The target was an acyl-CoA dehydrogenase from an Actinomycetota bacterium, possibly just one domain of the enzyme. Its binding site was a mostly helical surface that mixed small and hydrophobic side chains with charged ones.

The target sequence: MGLLAGGRITIGAQGLGIAEGALEYTTNYIKERQQFAKPLAANQGVQFMIADMATKIDAAKMLIYRAAWLKDHQKPHNKEASMAKLFATDVAMEVTTNCVQLLGGYGYCSQYPVERMMRDAKITQIYEGSNQIQRMIIGREVIGRF

The starting design, a 63-residue minibinder with three helices: MLKMVKQLVILVKIYYANMGGDKDLLRRKFRKLERQIRKDFEGTKEYDGLMSAVDRMKRKAFQ

Structure prediction before any mutation:
């Protein structure tokens, strides 16, 4: 079910694309949707949610780019690939869930793409080794032999 | 691998941004991406994998 037959880095990239797509859709929506004669974007609580999601997406992007760069330069990258997969797919799930919440009554409607994005984000947490397997890989490399 | 990851992110965003929308617009966006991948990746080891990913997303989109 992954878009490429490969590795943790490409599943992480799929998660990143889902998260970016969800945030982009949602930021357009909150500028147009009125509540109490103001767009949702004027609500400070909404602004803070957007800021948090954008920051986590950027962090995920950096982990993915680092892992990809290491691979391109024939450097060790097993831990970094697991970190990228783990964090990007968890961010995708969190971002899509928050976007569903922000879209209110249309959050689970098939007319809104964020519901489909949320379902597909869950799948990326499972593919190419579950996120629990990624934690095991990272933990073993950080702790080392014992 | 970095260039390929960037294209994959674009592919995923094209699919979700246009899901359930204008199919002709979506076909045009996929064609534009295919041209970019051909320009940048033809003759590389990544090319077949990228084009296969595009083909899979097109099948999902137009099913």

All structures and outcomes here came from computation, with nothing measured in the lab. Each step made several mutations in the template, the best binder up to that point, and was compared with it.

At the start, the binder's first helix made most of the contacts. Met1 and Leu2 hydrogen-bonded through their backbones to target Asp72, while Val5, Leu8, Val9 and Val12 lay along the surface around target Ala13 and Gly17. Further on, Lys13 formed a salt bridge with target Glu20, and Tyr16 a hydrogen bond with target Asp120.

The first step put glutamine in place of Asp22 and serine in place of Thr44, and predicted binding improved. Neither loop position touched the target steadily before or after. Contacts shifted elsewhere, including a new salt bridge from binder Glu46 to target Lys71, so the benefit may have been indirect. This design became the template.

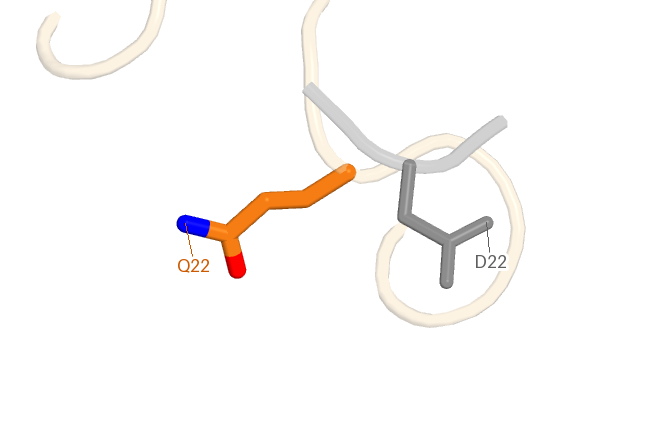
Glutamine in place of Asp22, with the old binder laid onto the new pose; old side chains are gray, new ones orange and target residues blue, though none is near enough to appear here. Throughout, dashed lines are the polar contacts of just the one model drawn; the discussion ignores those that don't recur across predictions.

With alanine in place of Val12, phenylalanine in place of Tyr16, and arginines in place of Lys45 and Lys60, the design scored far below the template. Alanine fell short of target Ile18, and phenylalanine, lacking a hydroxyl, lost the hydrogen bond to target Asp120. Arg60 kept a salt bridge to that aspartate but sat near the like charge of target Arg116. Any of these could have contributed.

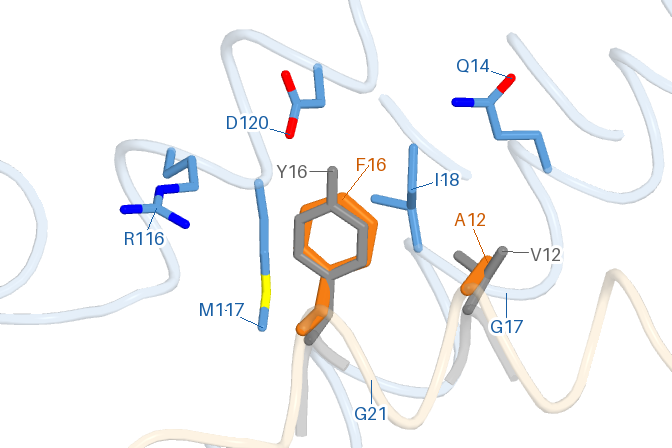
Phenylalanine in place of Tyr16 and alanine in place of Val12, with target Gly17, Ile18, Met117 and Asp120.

Next came leucine in place of Gln7, lysine in place of Arg28 and threonine in place of Lys29, which together ranked better. Only Thr29 reached the target, just grazing Glu24. Binder Leu8, Val12 and Lys13 regained packing lost in the first step, although the Glu46 salt bridge disappeared. The first helix may have been better seated, and all three mutations were carried forward.

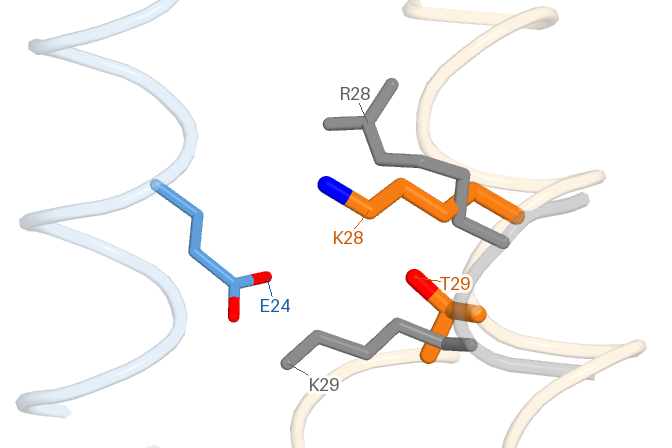
Threonine in place of Lys29 and lysine in place of Arg28 near target Glu24, with the old binder laid onto the new pose.

Histidine in place of Lys6, arginine in place of Lys13 and aspartate in place of Tyr15 sharply reduced predicted binding. His6 still lay against target Tyr65. Arg13 kept the salt bridges that lysine now made to target Glu20 and Glu24, but lost touch with Gly17, and Asp15 gave up a faint contact with target Arg116. These small changes did not readily explain so large a drop.

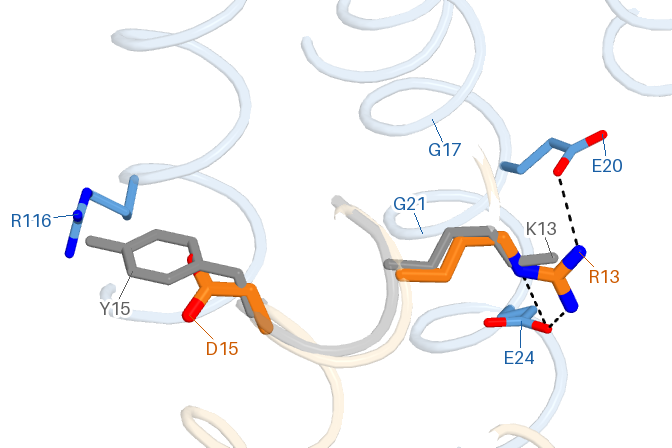
Arginine in place of Lys13 and aspartate in place of Tyr15, with target Gly17, Glu20, Glu24 and Arg116.

A design with lysine in place of Met1, phenylalanine in place of Lys6, arginine in place of Lys13 and methionine in place of Gln22 ranked worse. Lys1 added hydrogen bonds to target Thr10 and the Gly6 backbone, and the other positions kept their partners. Placing a charge beside target Ile9 and Lys71 may have cost more than those bonds returned.

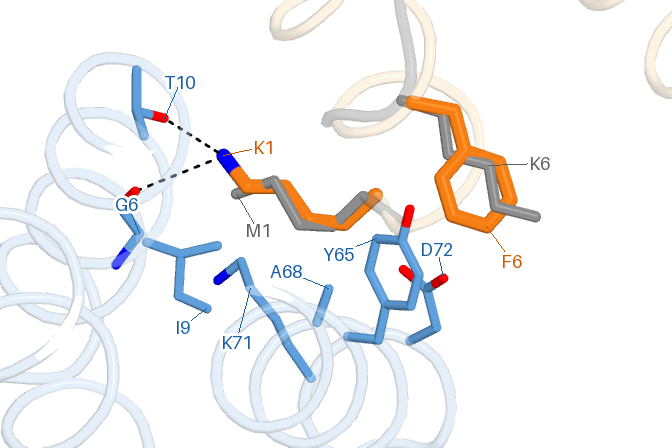
Lysine in place of Met1 and phenylalanine in place of Lys6, with target Gly6, Ile9, Thr10, Tyr65 and Lys71.

Leucine in place of Val12 and tryptophan in place of Tyr16 scored far below the template. Both positions lost target Ile18, and the hydrogen bond to target Asp120 vanished. Binder Leu8 and Lys13 also lost packing, suggesting that the added bulk pushed the helix off a surface that needed a close fit.

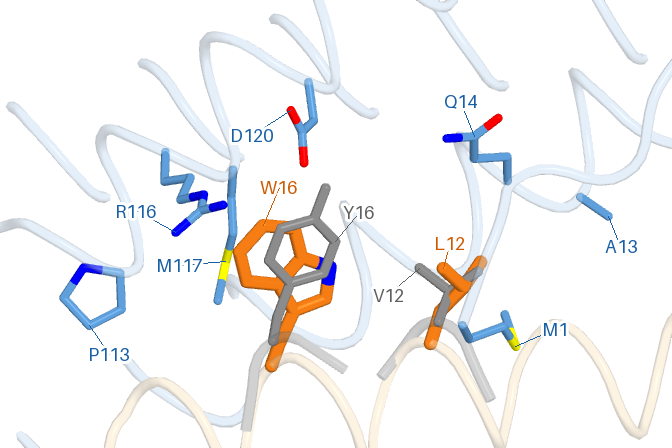
Tryptophan in place of Tyr16 and leucine in place of Val12, with target Gln14, Arg116, Met117 and Asp120.

The following step combined tyrosine in place of Leu8, alanine in place of Val12, arginine in place of Tyr16 and glutamine in place of Leu25. Predicted binding was greatly reduced. The binder adopted a different pose, with Tyr8 moving toward target Ile9 and Ala68, and Arg16 leaving the Asp120 region to pair with target Glu24. That salt bridge apparently could not replace the original fit.

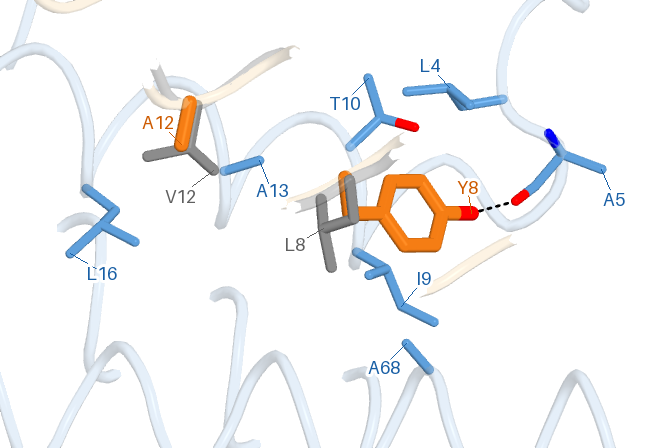
Tyrosine in place of Leu8 and alanine in place of Val12, with target Ile9, Thr10, Leu16 and Ala68 and the old binder laid onto the new pose.

Tryptophan in place of Lys6, threonine in place of Lys13 and phenylalanine in place of Tyr16 ranked far worse. Again the pose changed. Positions 6 and 13 made no steady contact, and Phe16 settled by target Glu20, Gly21 and Glu24. Losing the Lys13 salt bridges and the Tyr16 hydroxyl together plausibly left little to hold the helix in register.

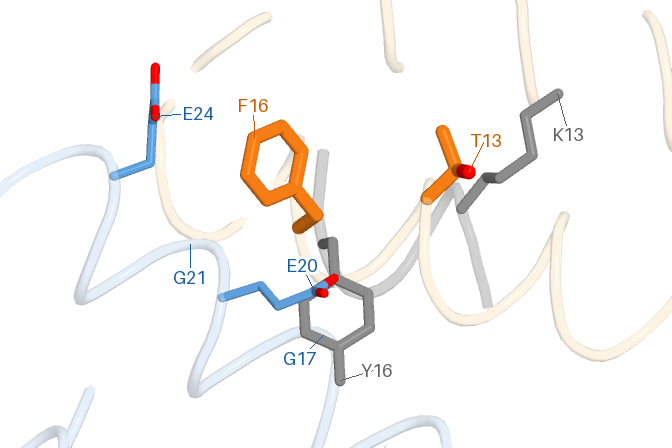
Phenylalanine in place of Tyr16 and threonine in place of Lys13, with target Gly17, Glu20, Gly21 and Glu24 and the old binder laid onto the new pose.

With arginine in place of Lys6, isoleucine in place of Val12 and tyrosine in place of Gln22, predicted binding was essentially unchanged. Each position kept its partners. Isoleucine branches next to the backbone as valine does, which may explain why it still fitted against target Gln14, Gly17 and Ile18. The template stayed as it was.

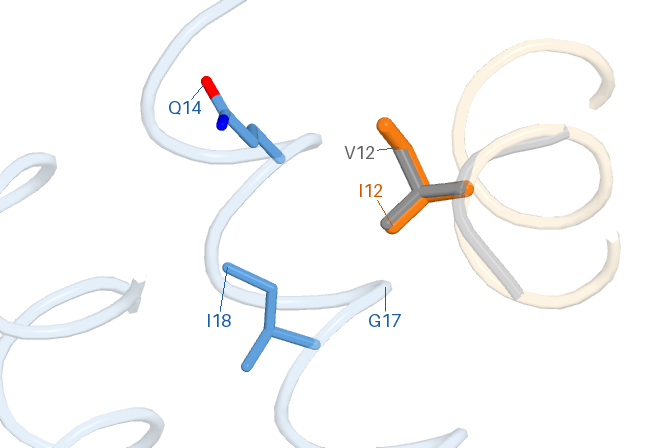
Isoleucine in place of Val12, with target Gln14, Gly17 and Ile18.

Putting tyrosine in place of Leu2 and leucine in place of Tyr16 reduced predicted binding. Tyr2 preserved the contacts with target Tyr65, Ala68 and Asp72. Leu16 still covered target Ile18 and Met117 but no longer reached Asp120, hinting that hydrophobic packing did only part of the tyrosine's job.

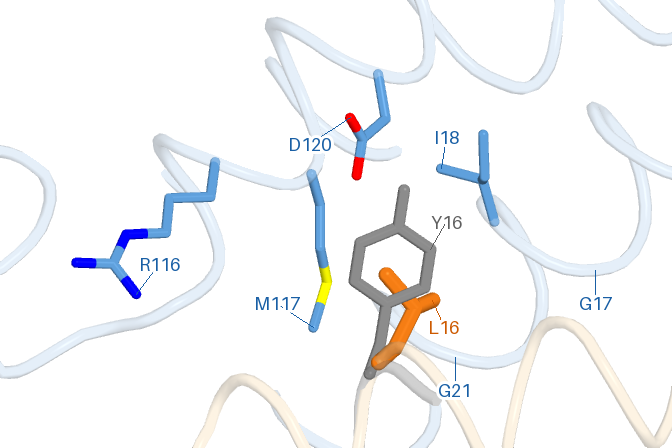
Leucine in place of Tyr16, with target Ile18, Met117 and Asp120.

Isoleucine in place of Leu2, leucine in place of Tyr15 and methionine in place of Gln22 ranked far worse. Ile2 kept the same partners, and Leu15 brushed target Arg116 as tyrosine had. Position 22 left target Tyr25, while binder Met19 and Leu25 also lost packing, so this end of the interface may have loosened.

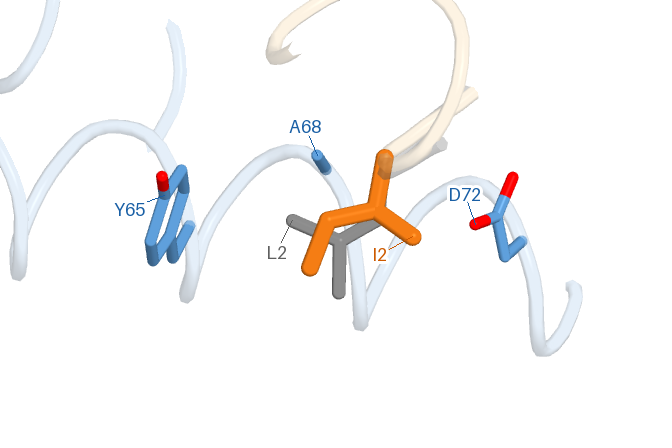
Isoleucine in place of Leu2, with target Tyr65, Ala68 and Asp72.

The pairing of phenylalanine in place of Leu2 and histidine in place of Lys6 scored below the template. Both rings lay against target Tyr65, as the old side chains had, and the backbone bond to target Asp72 survived. The contacts offered no clear explanation.

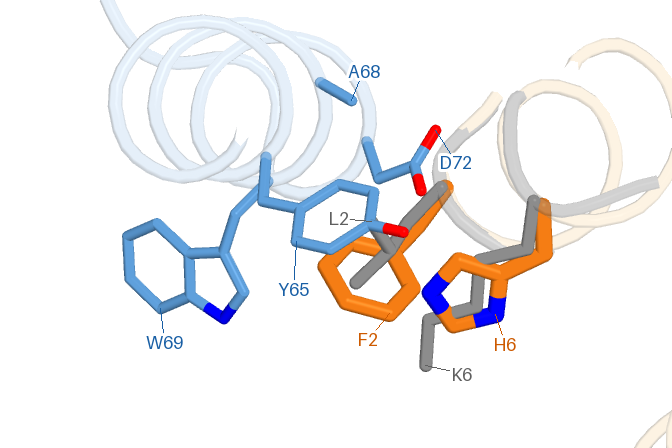
Phenylalanine in place of Leu2 and histidine in place of Lys6, with target Tyr65, Ala68, Trp69 and Asp72.

Another step brought isoleucine in place of Leu8, arginine in place of Gln22, glutamate in place of Lys32 and asparagine in place of Asp55, and predicted binding improved. Ile8 added target Leu4 to its contacts with Thr10 and Ala13. Arg22 stayed on target Tyr25 and gained a salt bridge to target Glu32. The binder's own new Glu32 sat near the like charges of target Glu20 and Glu24, and Asn55 made no steady contact. The added packing and salt bridge were plausible contributors, but neither was tested alone. All four mutations entered the template.

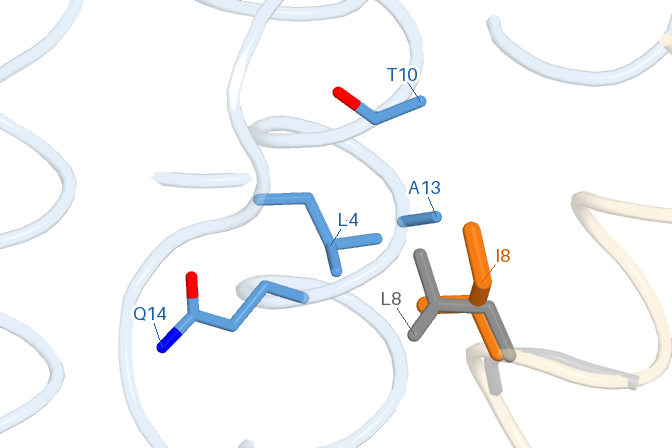
Isoleucine in place of Leu8, with target Leu4, Thr10, Ala13 and Gln14.

Valine in place of Leu2, alanine in place of Val12 and serine in place of Tyr16 ranked worse than this new template. Val2 traded target Tyr65 for Trp69. Neither Ala12 nor Ser16 reached target Ile18, and serine's hydroxyl made no bond to Asp120, presumably because the side chain was too short.

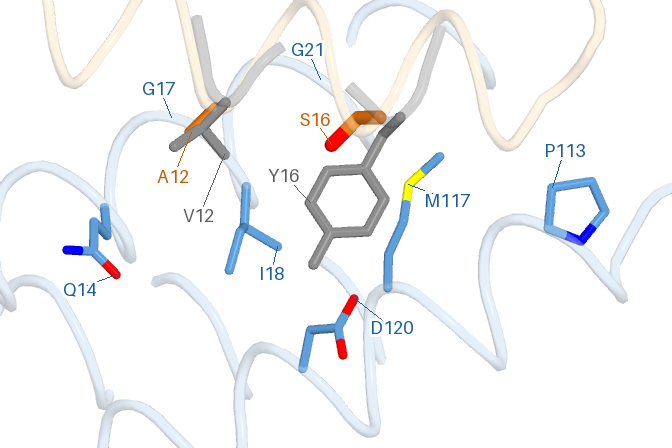
Serine in place of Tyr16 and alanine in place of Val12, with target Gly17, Ile18, Met117 and Asp120.

With phenylalanine in place of Lys6, glutamine in place of Val12, isoleucine in place of Tyr15 and glutamate in place of Met19, predicted binding was much reduced. Glu19 formed a salt bridge with target Arg116 but gave up methionine's packing there and on Tyr112. Gln12 lost target Gln14, and Ile15 lost the contact Tyr15 now made with target Met1. The new charge pair seemed a poor exchange for that packing.

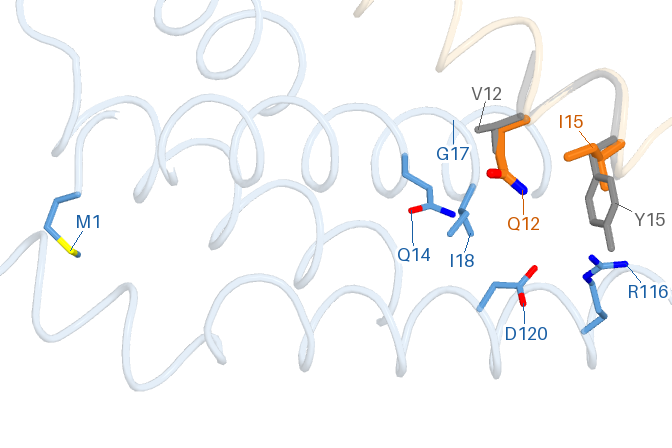
Glutamine in place of Val12 and isoleucine in place of Tyr15, with target Met1, Gln14, Gly17 and Ile18.

Tryptophan in place of Tyr15 and lysine in place of Leu25 scored far below the template. Trp15 still touched target Met1, but Lys25 moved from target Tyr25 to Asn28, and binder Arg22 lost its packing on the same tyrosine. Uncovering that ring may have been costly, though the tryptophan could also have been responsible.

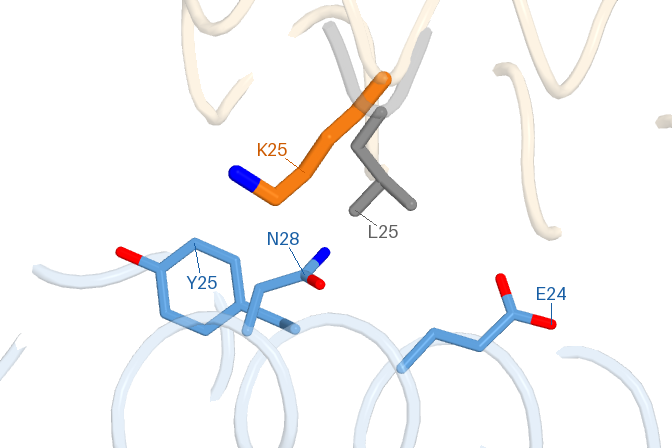
Lysine in place of Leu25, with target Glu24, Tyr25 and Asn28.

The best design overall came from the thirteenth step. It ranked far better than the start, with a confidently predicted interface, and carried the mutations Leu7, Ile8, Arg22, Lys28, Thr29, Glu32, Ser44 and Asn55.

Its sequence: MLKMVKLIVILVKIYYANMGGRKDLLRKTFRELERQIRKDFEGSKEYDGLMSAVNRMKRKAFQ

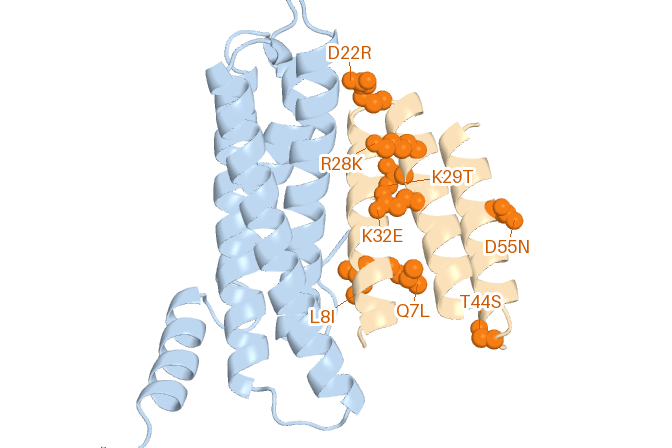
The whole final complex, with the target pale blue, the binder pale orange and side chains that differ from the start as orange spheres.

The predictions favored a binder that laid one helix closely along this target. At its tip, Met1 and Leu2 packed around target Ala68 and offered their backbones to Asp72, with a long, positive side chain at position 6 resting on target Tyr65. The middle suited compact, branched hydrophobic residues: Val5, Ile8, Val9, and valine or isoleucine at 12, over target Ala13 and Gly17. Lys13 answered target Glu20 and Glu24. Tyr16 combined a ring for target Ile18 and Met117 with a hydroxyl long enough in reach for Asp120. Beyond it, Met19 covered target Tyr112 and Arg116, while Arg22 and Leu25 covered target Tyr25, the arginine also pairing with target Glu32.

The predictions argued against alanine, leucine or glutamine at position 12, and against trading packing for charge at 19 or 25. Every design that replaced Leu2, Lys13, Tyr16 or even the lightly engaged Tyr15 ranked worse. Because mutations always came in groups, these preferences remained inferences, best supported where the pattern recurred, as it did for Tyr16.